An arginine jutting from a helix marked one edge of the binding site on the target, a RelE/ParE family toxin of a type II toxin-antitoxin system from the Terrabacteria group. Acidic and hydrophobic side chains made up much of the remaining site. The binder was a nanobody. All structures here were computed, and every statement about binding came from a prediction about the interface, not from a measurement.

Target sequence: MLPKQSSIRYTPAAVDDLDEIFSYISKDNVEQAEKMLDKLDEKIRNIADFPNIGSVLSEDDYNLIQRGYRFIVVSPYLVFYRITLEGIIIYRILHGRRDYLRDLFEMN

Starting nanobody: QLQLVESGGGLVQAGGSMRLSCAASGTVYLRYMGWHRQAPGKQRELVAKIEKGKISYDDSVKGRFTISRDNTKNTVYLQMNSLKVEDTAVYYCAAEPIFEPDVFYWGQGTQVTVSS

Backbone model:
């Protein structure tokens, strides 16, 4: 049976991350929270069509690259996912700091 | 686990109004929320939906029914005005969470009966 490239699954932690993002933004503006989650949903679904669109976590960590760990930016959030034979797994959605990402990937 | 609970149904005279509610638990935002209905012996049919912020209505209810959403309560409403006997059906809430793409959850349904 061939794996489905369009299959997307969320870990329980990623589901909690979505709920926390919505709740955080909703304290100020419910419509903005809705737009943010719709944008996240749209960009995440696009990963199914283009699994390699995200950045690798570290150019120096070949094991992570080989195991399919990547992320995309949906400002101000980072969506961490893994490409597997069964599809795409979204494992975290976290508020990103540009300087933190540069420390991890670019500034060294 | 997503759970949907409909309320607000009952008996109403033709020309009257009724408001249905559907409360969702288990997540705070749903990609799709909508109302479907099923008359005895017929297939379940879409009535109104909200999907990605876009609202759509079946032609038979357009102008009479209004769907709205309160995401602070994770609740969708169906305001039904100018009710007709042909609106008699069991009304079901349906929802799709972001975290389970293409998986729809259904409520148990609430009966709406419009008498002439």
């Amino acid at each position: 049976m061939l794996p489905k490239q369009s299959s997307i699954r969320y870990t329980p932690a990623a589901v909690d991350d979505l709920d926390e993002i919505f709740s955080y933004i909703s304290k100020d503006n419910v419509e903005q929270a809705e737009k943010m989650l719709d944008k996240l949903d749209e960009k995440i679904r696009n990963i199914a069509d283009f699994p390699n669109i995200g950045s690798v976590l570290s150019e120096d960590d070949y094991n992570l690259i080989q195991r399919g760990y990547r992320f995309i930016v949906v400002s101000p959030y980072l969506v961490f996912y893994r490409i597997t034979l069964e599809g795409i797994i979204i494992y975290r959605i976290l508020h990103g700091r540009r300087d933190y990402l540069r420390d991890l990937f670019e500034m060294n | 686990q997503l759970q949907l609970v409909e309320s607000g149904g009952g008996l109403v005279q033709a020309g009257g109004s009724m408001r249905l509610s559907c409360a969702a638990s288990g997540t705070v935002y749903l990609r799709y929320m909508g109302w479907h209905r099923q008359a005895p012996g017929k297939q379940r049919e879409l009535v109104a939906k909200i999907e990605k912020g876009k609202i759509s209505y079946d032609d038979s209810v357009k102008g009479r029914f209004t769907i709205s959403r309160d995401n602070t309560k994770n609740t969708v409403y169906l305001q039904m005005n100018s009710l007709k006997v042909e609106d008699t059906a069991v009304y079901y809430c349906a929802a799709e969470p972001i975290f389970e793409p293409d998986v729809f959850y259904w409520g148990q349904g609430t009966q709406v009966t419009v008498s002439s």

Numbering ran sequentially along each chain, not by an antibody scheme. In the starting nanobody's CDR1, Tyr29 lay against target Phe22, Glu34, Leu37 and Asp38, and Arg31 paired with target Asp41. In CDR3, Ile98 and Phe99 covered hydrophobic surface, while Glu96 paired with the target's arginine, Arg45.

The first candidate carried Phe99→Val, where the ring had rested on target Tyr10 and Val15. Predicted affinity rose, and this became the working design. Valine kept both contacts, binder Pro101 settled onto target Ile8 and Tyr10, and binder Asp102 paired with target Arg45, although CDR1 let go of target Asp19. The smaller side chain may have let CDR3 seat more closely.

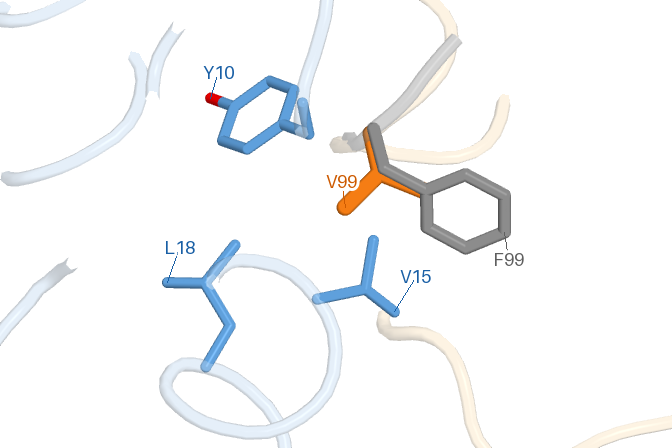
Phe99→Val beside target Tyr10, Val15 and Leu18, with the old side chain gray, the new one orange and target residues blue. Only one of the repeated predictions is pictured each time, with dashes for its possible hydrogen bonds; the text counts only contacts that most of the models share.

Arg31→Asn replaced the CDR1 residue that formed a salt bridge with target Asp41 and lay against the like-charged target Arg45. The substitution was computed to be strongly unfavorable. No reliable binding pose emerged, suggesting that arginine's reach and charge were worth more than any relief from repulsion.

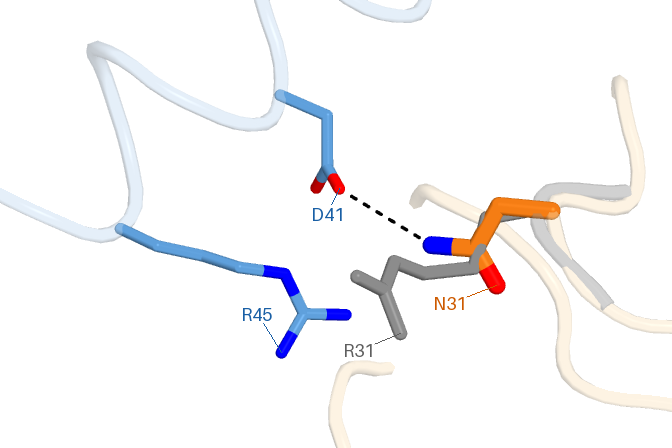
Arg31→Asn with target Asp41 and Arg45.

Val28→Ala + Arg31→Gln changed the same partner of target Asp41, along with a CDR1 valine that now had no steady contact. Predicted affinity fell steeply, and the complex could not be modelled with confidence. Glutamine is longer than asparagine but still neutral, so the missing salt bridge was a likely cause, though Ala28 may have contributed.

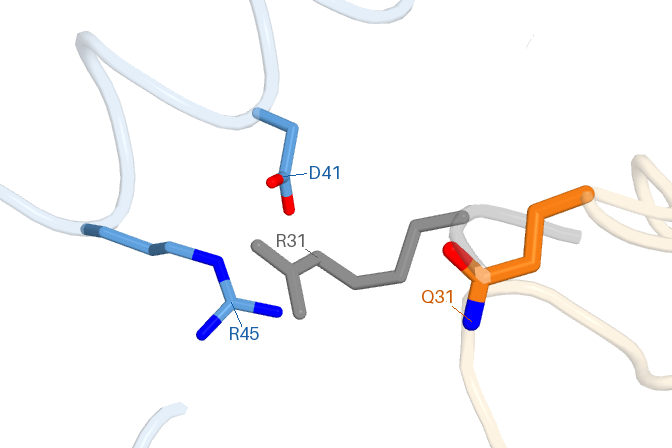
Arg31→Gln with target Asp41 and Arg45.

Val99→Tyr + Pro101→Thr + Asp102→Asn altered CDR3. The valine had touched target Tyr10 and Val15, the proline target Ile8, Tyr10 and Arg45, and the aspartate had paired with that arginine. The set was predicted to diminish binding. Tyr99 kept valine's partners and CDR1 regained target Asp19, but Thr101 only grazed target Arg45, which lost its salt bridges to binder positions 96 and 102. That looser hold plausibly explained the decline.

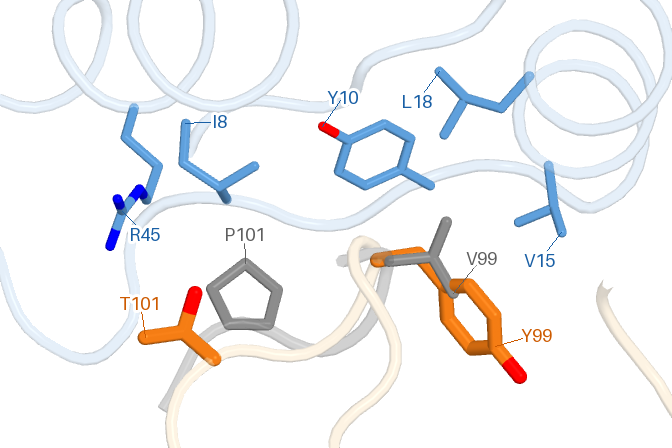
Val99→Tyr + Pro101→Thr among target Ile8, Tyr10, Val15, Leu18 and Arg45.

Val99→Arg + Pro101→Met exchanged the residues that together covered target Ile8, Tyr10, Val15 and Arg45. This candidate was predicted to be highly deleterious and had no dependable pose. A charge on hydrophobic surface, the loss of proline's rigidity, or both could have been responsible.

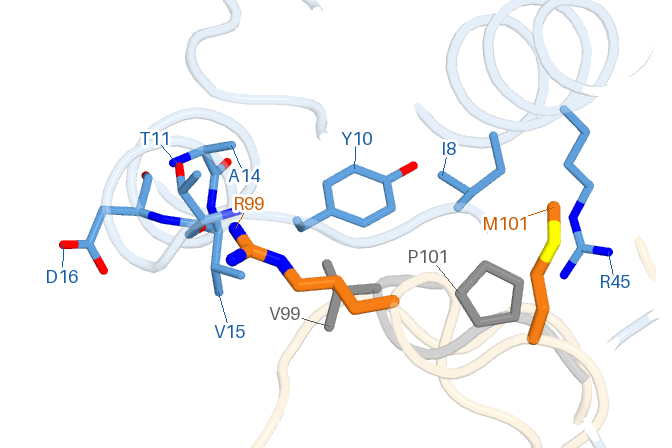
Val99→Arg + Pro101→Met laid onto the working design's pose, near target Ile8, Tyr10, Val15 and Arg45.

Lys52→Asn + Val99→Tyr + Pro101→Thr changed those same CDR3 packing residues and a CDR2 lysine that brushed target Asp38. It was computed to be unfavorable. Asn52 hydrogen-bonded to target Asp41 and Thr101 to the backbone of target Ile8, but binder Glu96 and Asp102 both parted from target Arg45. The new hydrogen bonds apparently did not repay the lost salt bridges and proline packing.

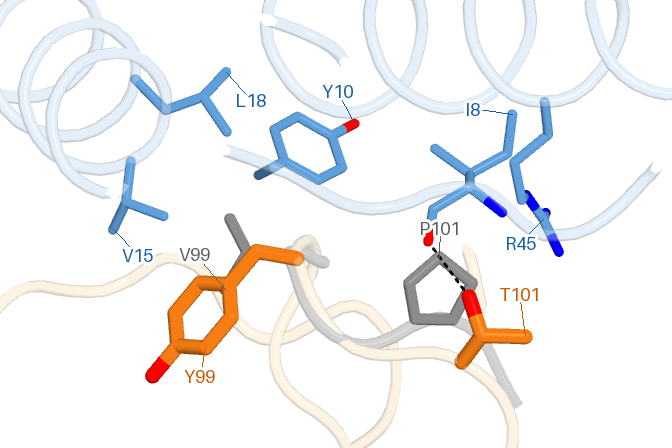
Val99→Tyr + Pro101→Thr with target Ile8, Tyr10, Val15, Leu18 and Arg45.

Glu96→Asp shortened a CDR3 partner of target Arg45 by one methylene while keeping its charge. Predicted affinity fell sharply, leaving the nanobody's placement uncertain. Charge alone seemed insufficient: the carboxylate probably needed glutamate's reach.

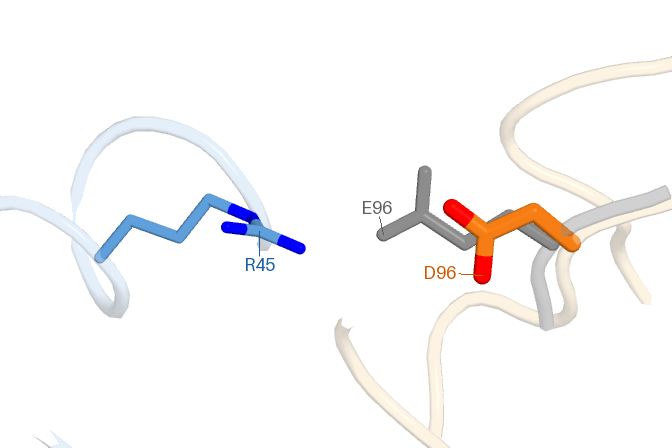
Glu96→Asp with target Arg45.

In Lys52→Gly + Val99→Tyr + Val103→Thr, the lysine had skimmed target Asp38, Val99 had met target Tyr10 and Val15, and Val103 in CDR3 had no lasting contact. The combination was predicted to boost binding and became the working design. Tyr99 kept the same partners, the backbone of binder Gly53 hydrogen-bonded to target Asp38, and binder Arg31 added packing against target Asp41. Removing the lysine may have let CDR2 approach the helix, although no substitution was tested alone.

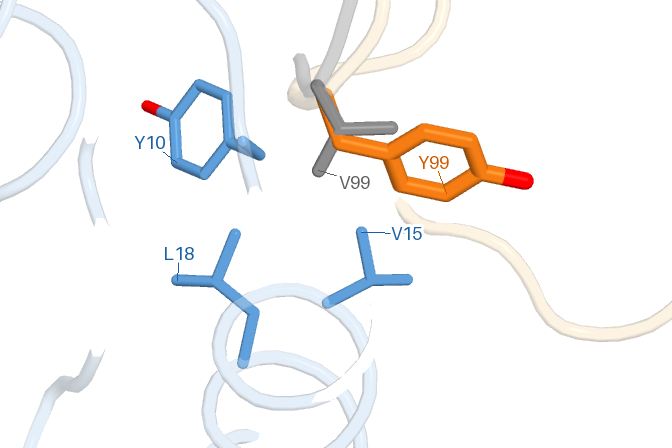
Val99→Tyr beside target Tyr10, Val15 and Leu18.

Tyr32→Leu + Gly53→Thr + Ile98→Leu spanned all three CDRs. Tyr32 had no steady target contact, Gly53 bonded to target Asp38, and Ile98 nestled against target Leu18, Leu37 and Asp41. The candidate was predicted to diminish binding greatly. Without a trustworthy pose, crowding in CDR2, a poorer hydrophobic fit and altered loop support could not be told apart.

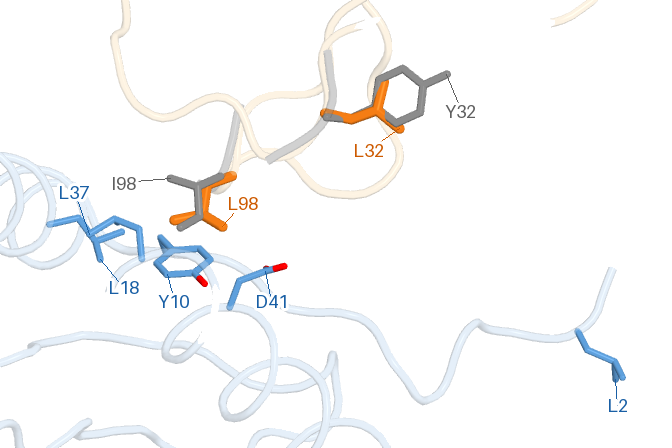
Ile98→Leu + Tyr32→Leu with target Leu2, Tyr10, Leu18, Leu37 and Asp41.

Gly52→Met put a long side chain where glycine had lightly touched target Asp38. It was predicted to be deleterious, even though methionine packed against target Glu42 and binder Pro101 against target Arg45. The contacts did not explain this result; the loop may have preferred glycine's backbone freedom.

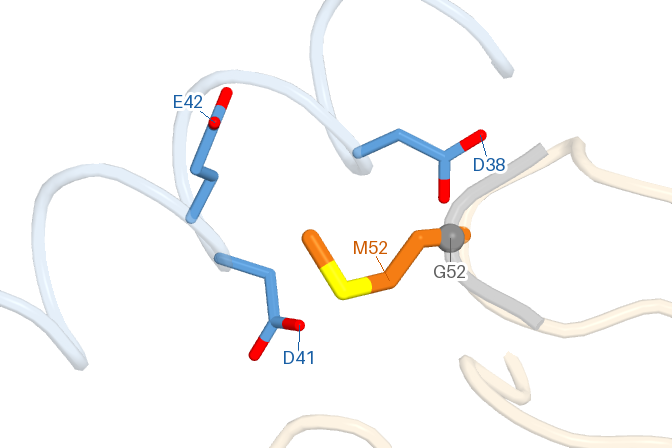
Gly52→Met near target Asp38, Asp41 and Glu42.

Tyr99→Val + Pro101→Val replaced a ring lying on target Tyr10 and Val15 and a proline lying on target Ile8 and Tyr10. The pair was computed to be favorable and was carried into the working design. Val99 held the same partners, while Val101 met target Ile8 and Arg45. Compact hydrophobic side chains appeared to suit this patch.

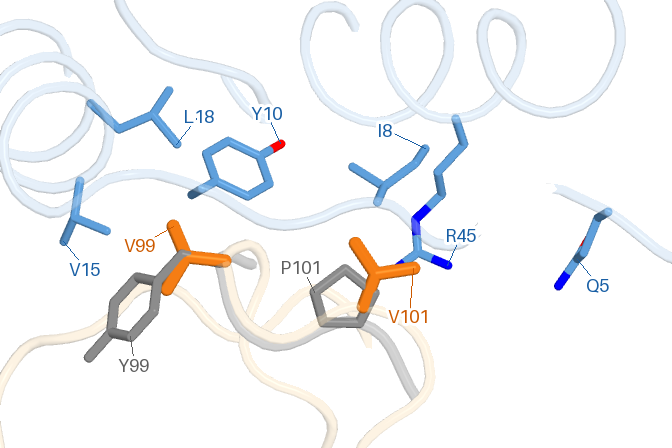
Tyr99→Val + Pro101→Val among target Gln5, Ile8, Tyr10, Val15, Leu18 and Arg45.

Gly52→Lys + Val99→Phe + Asp102→Asn changed the glycine near target Asp38, the valine on target Tyr10 and Val15, and an acid paired with target Arg45. Predicted affinity fell a long way, and no credible pose was found. Undoing earlier substitutions while neutralizing a salt bridge probably compounded several losses.

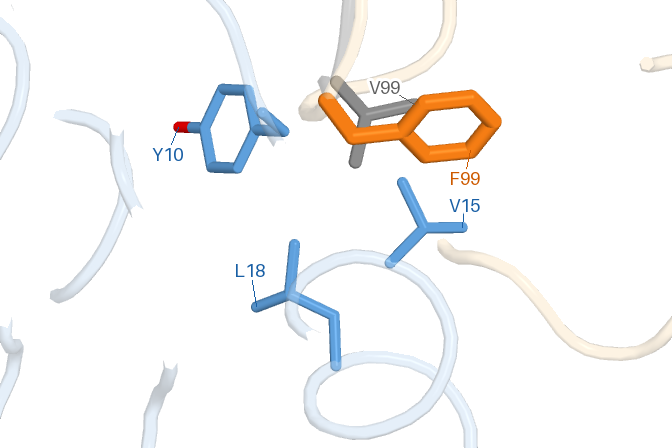
Val99→Phe beside target Tyr10, Val15 and Leu18.

Arg31→His + Asp102→Gly replaced salt-bridge partners of target Asp41 and Arg45, respectively. This was computed to be very unfavorable, with the binding geometry unresolved. Neither a mostly neutral histidine nor a glycine was likely to sustain those ion pairs.

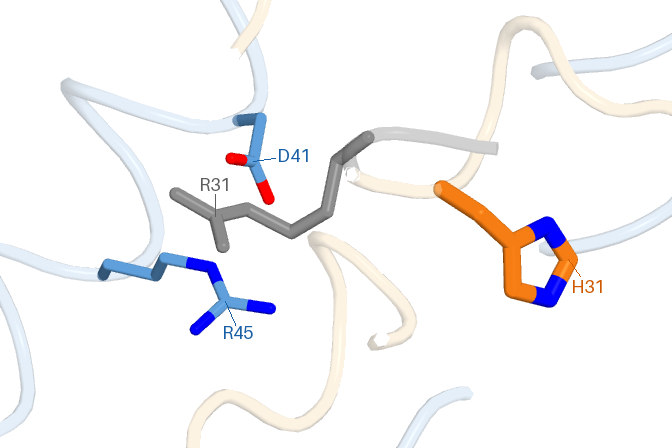
Arg31→His laid onto the working design's pose, with target Asp41 and Arg45.

In Tyr29→Asn + Gly52→Asn + Val101→Trp, the tyrosine had packed against target Phe22, Glu34, Leu37 and Asp38, hydrogen-bonding to that aspartate and the glutamate's backbone. The glycine had bordered target Asp38, and the valine had touched target Ile8 and Arg45. The set was predicted to be severely deleterious and gave no reliable complex. Losing the aromatic ring was a plausible cause, but so was tryptophan's bulk or the loss of glycine.

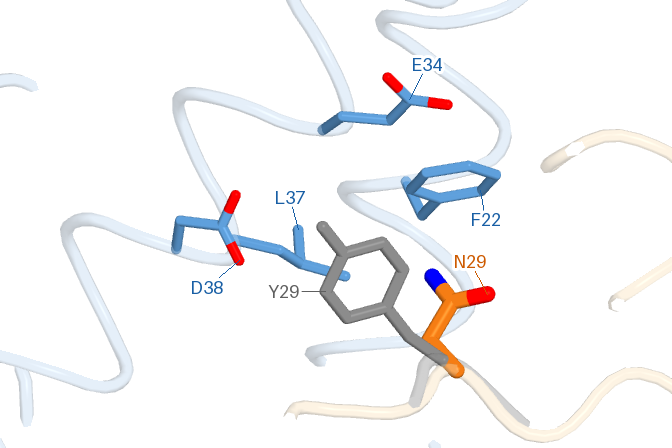
Tyr29→Asn laid onto the working design's pose, with target Phe22, Glu34, Leu37 and Asp38.

Arg31→Thr + Val101→Asp exchanged the arginine paired with target Asp41 and the valine against target Ile8 and Arg45. It was predicted to diminish binding markedly, and the pose was indeterminate. Any attraction between the new aspartate and target Arg45 presumably failed to offset the lost salt bridge and hydrophobic contact.

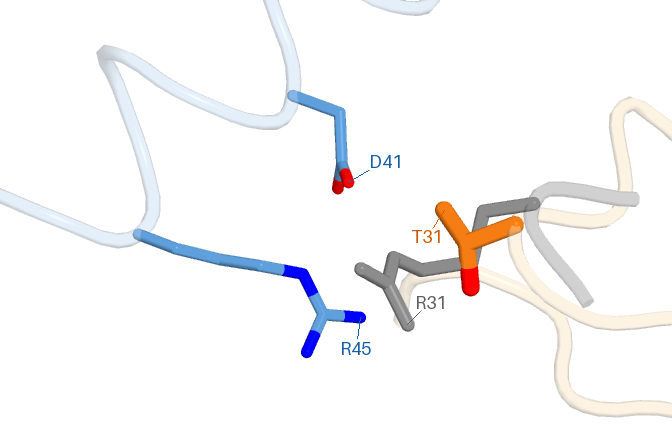
Arg31→Thr laid onto the working design's pose, with target Asp41 and Arg45.

Val101→Pro restored proline where valine had met target Ile8 and Arg45. The substitution was predicted to be about neutral, so the working design kept valine. Proline rested on target Ile8 and Tyr10, apparently an even trade. This suggested that the earlier gain from Tyr99→Val + Pro101→Val came mainly from position 99.

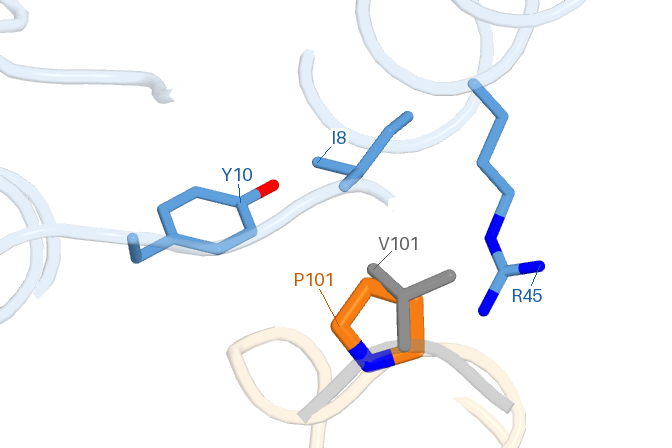
Val101→Pro with target Ile8, Tyr10 and Arg45.

The best design overall carried Lys52→Gly + Phe99→Val + Pro101→Val. Its predicted affinity stood far above that of the start, and its interface was modelled with confidence.

Final nanobody: QLQLVESGGGLVQAGGSMRLSCAASGTVYLRYMGWHRQAPGKQRELVAKIEGGKISYDDSVKGRFTISRDNTKNTVYLQMNSLKVEDTAVYYCAAEPIVEVDTFYWGQGTQVTVSS

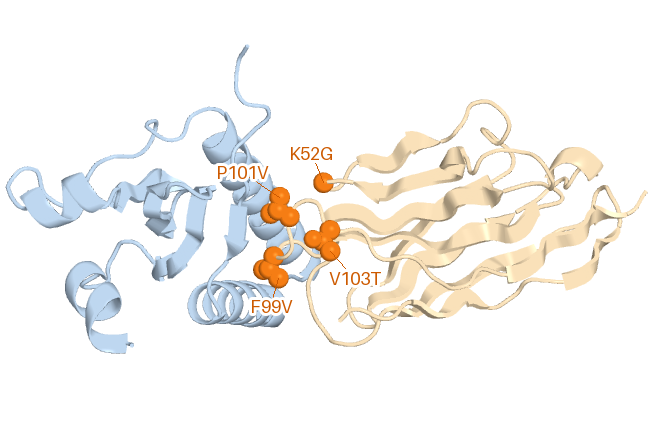
The final complex, with the target pale blue, the binder pale orange and side chains that differ from the start as orange spheres.

The predictions favored a binder that matched the charges along the target helix: Glu96 and Asp102 against target Arg45, Arg31 against target Asp41, and framework Arg69 and Asn71 against target Glu34. For packing, they favored aromatic Tyr29 on target Phe22 and Leu37, Ile98 on target Leu37 and Asp41, a compact valine at binder position 99 on target Tyr10 and Val15, and valine or proline at 101 on target Ile8. Glycine suited binder position 52. They disfavored shortening Glu96, replacing Arg31 with a neutral residue and putting methionine at 52. On the less certain evidence of combined substitutions, they also argued against neutralizing Asp102, removing the Tyr29 ring, and placing a charge at 99 or a polar or bulky side chain at 101.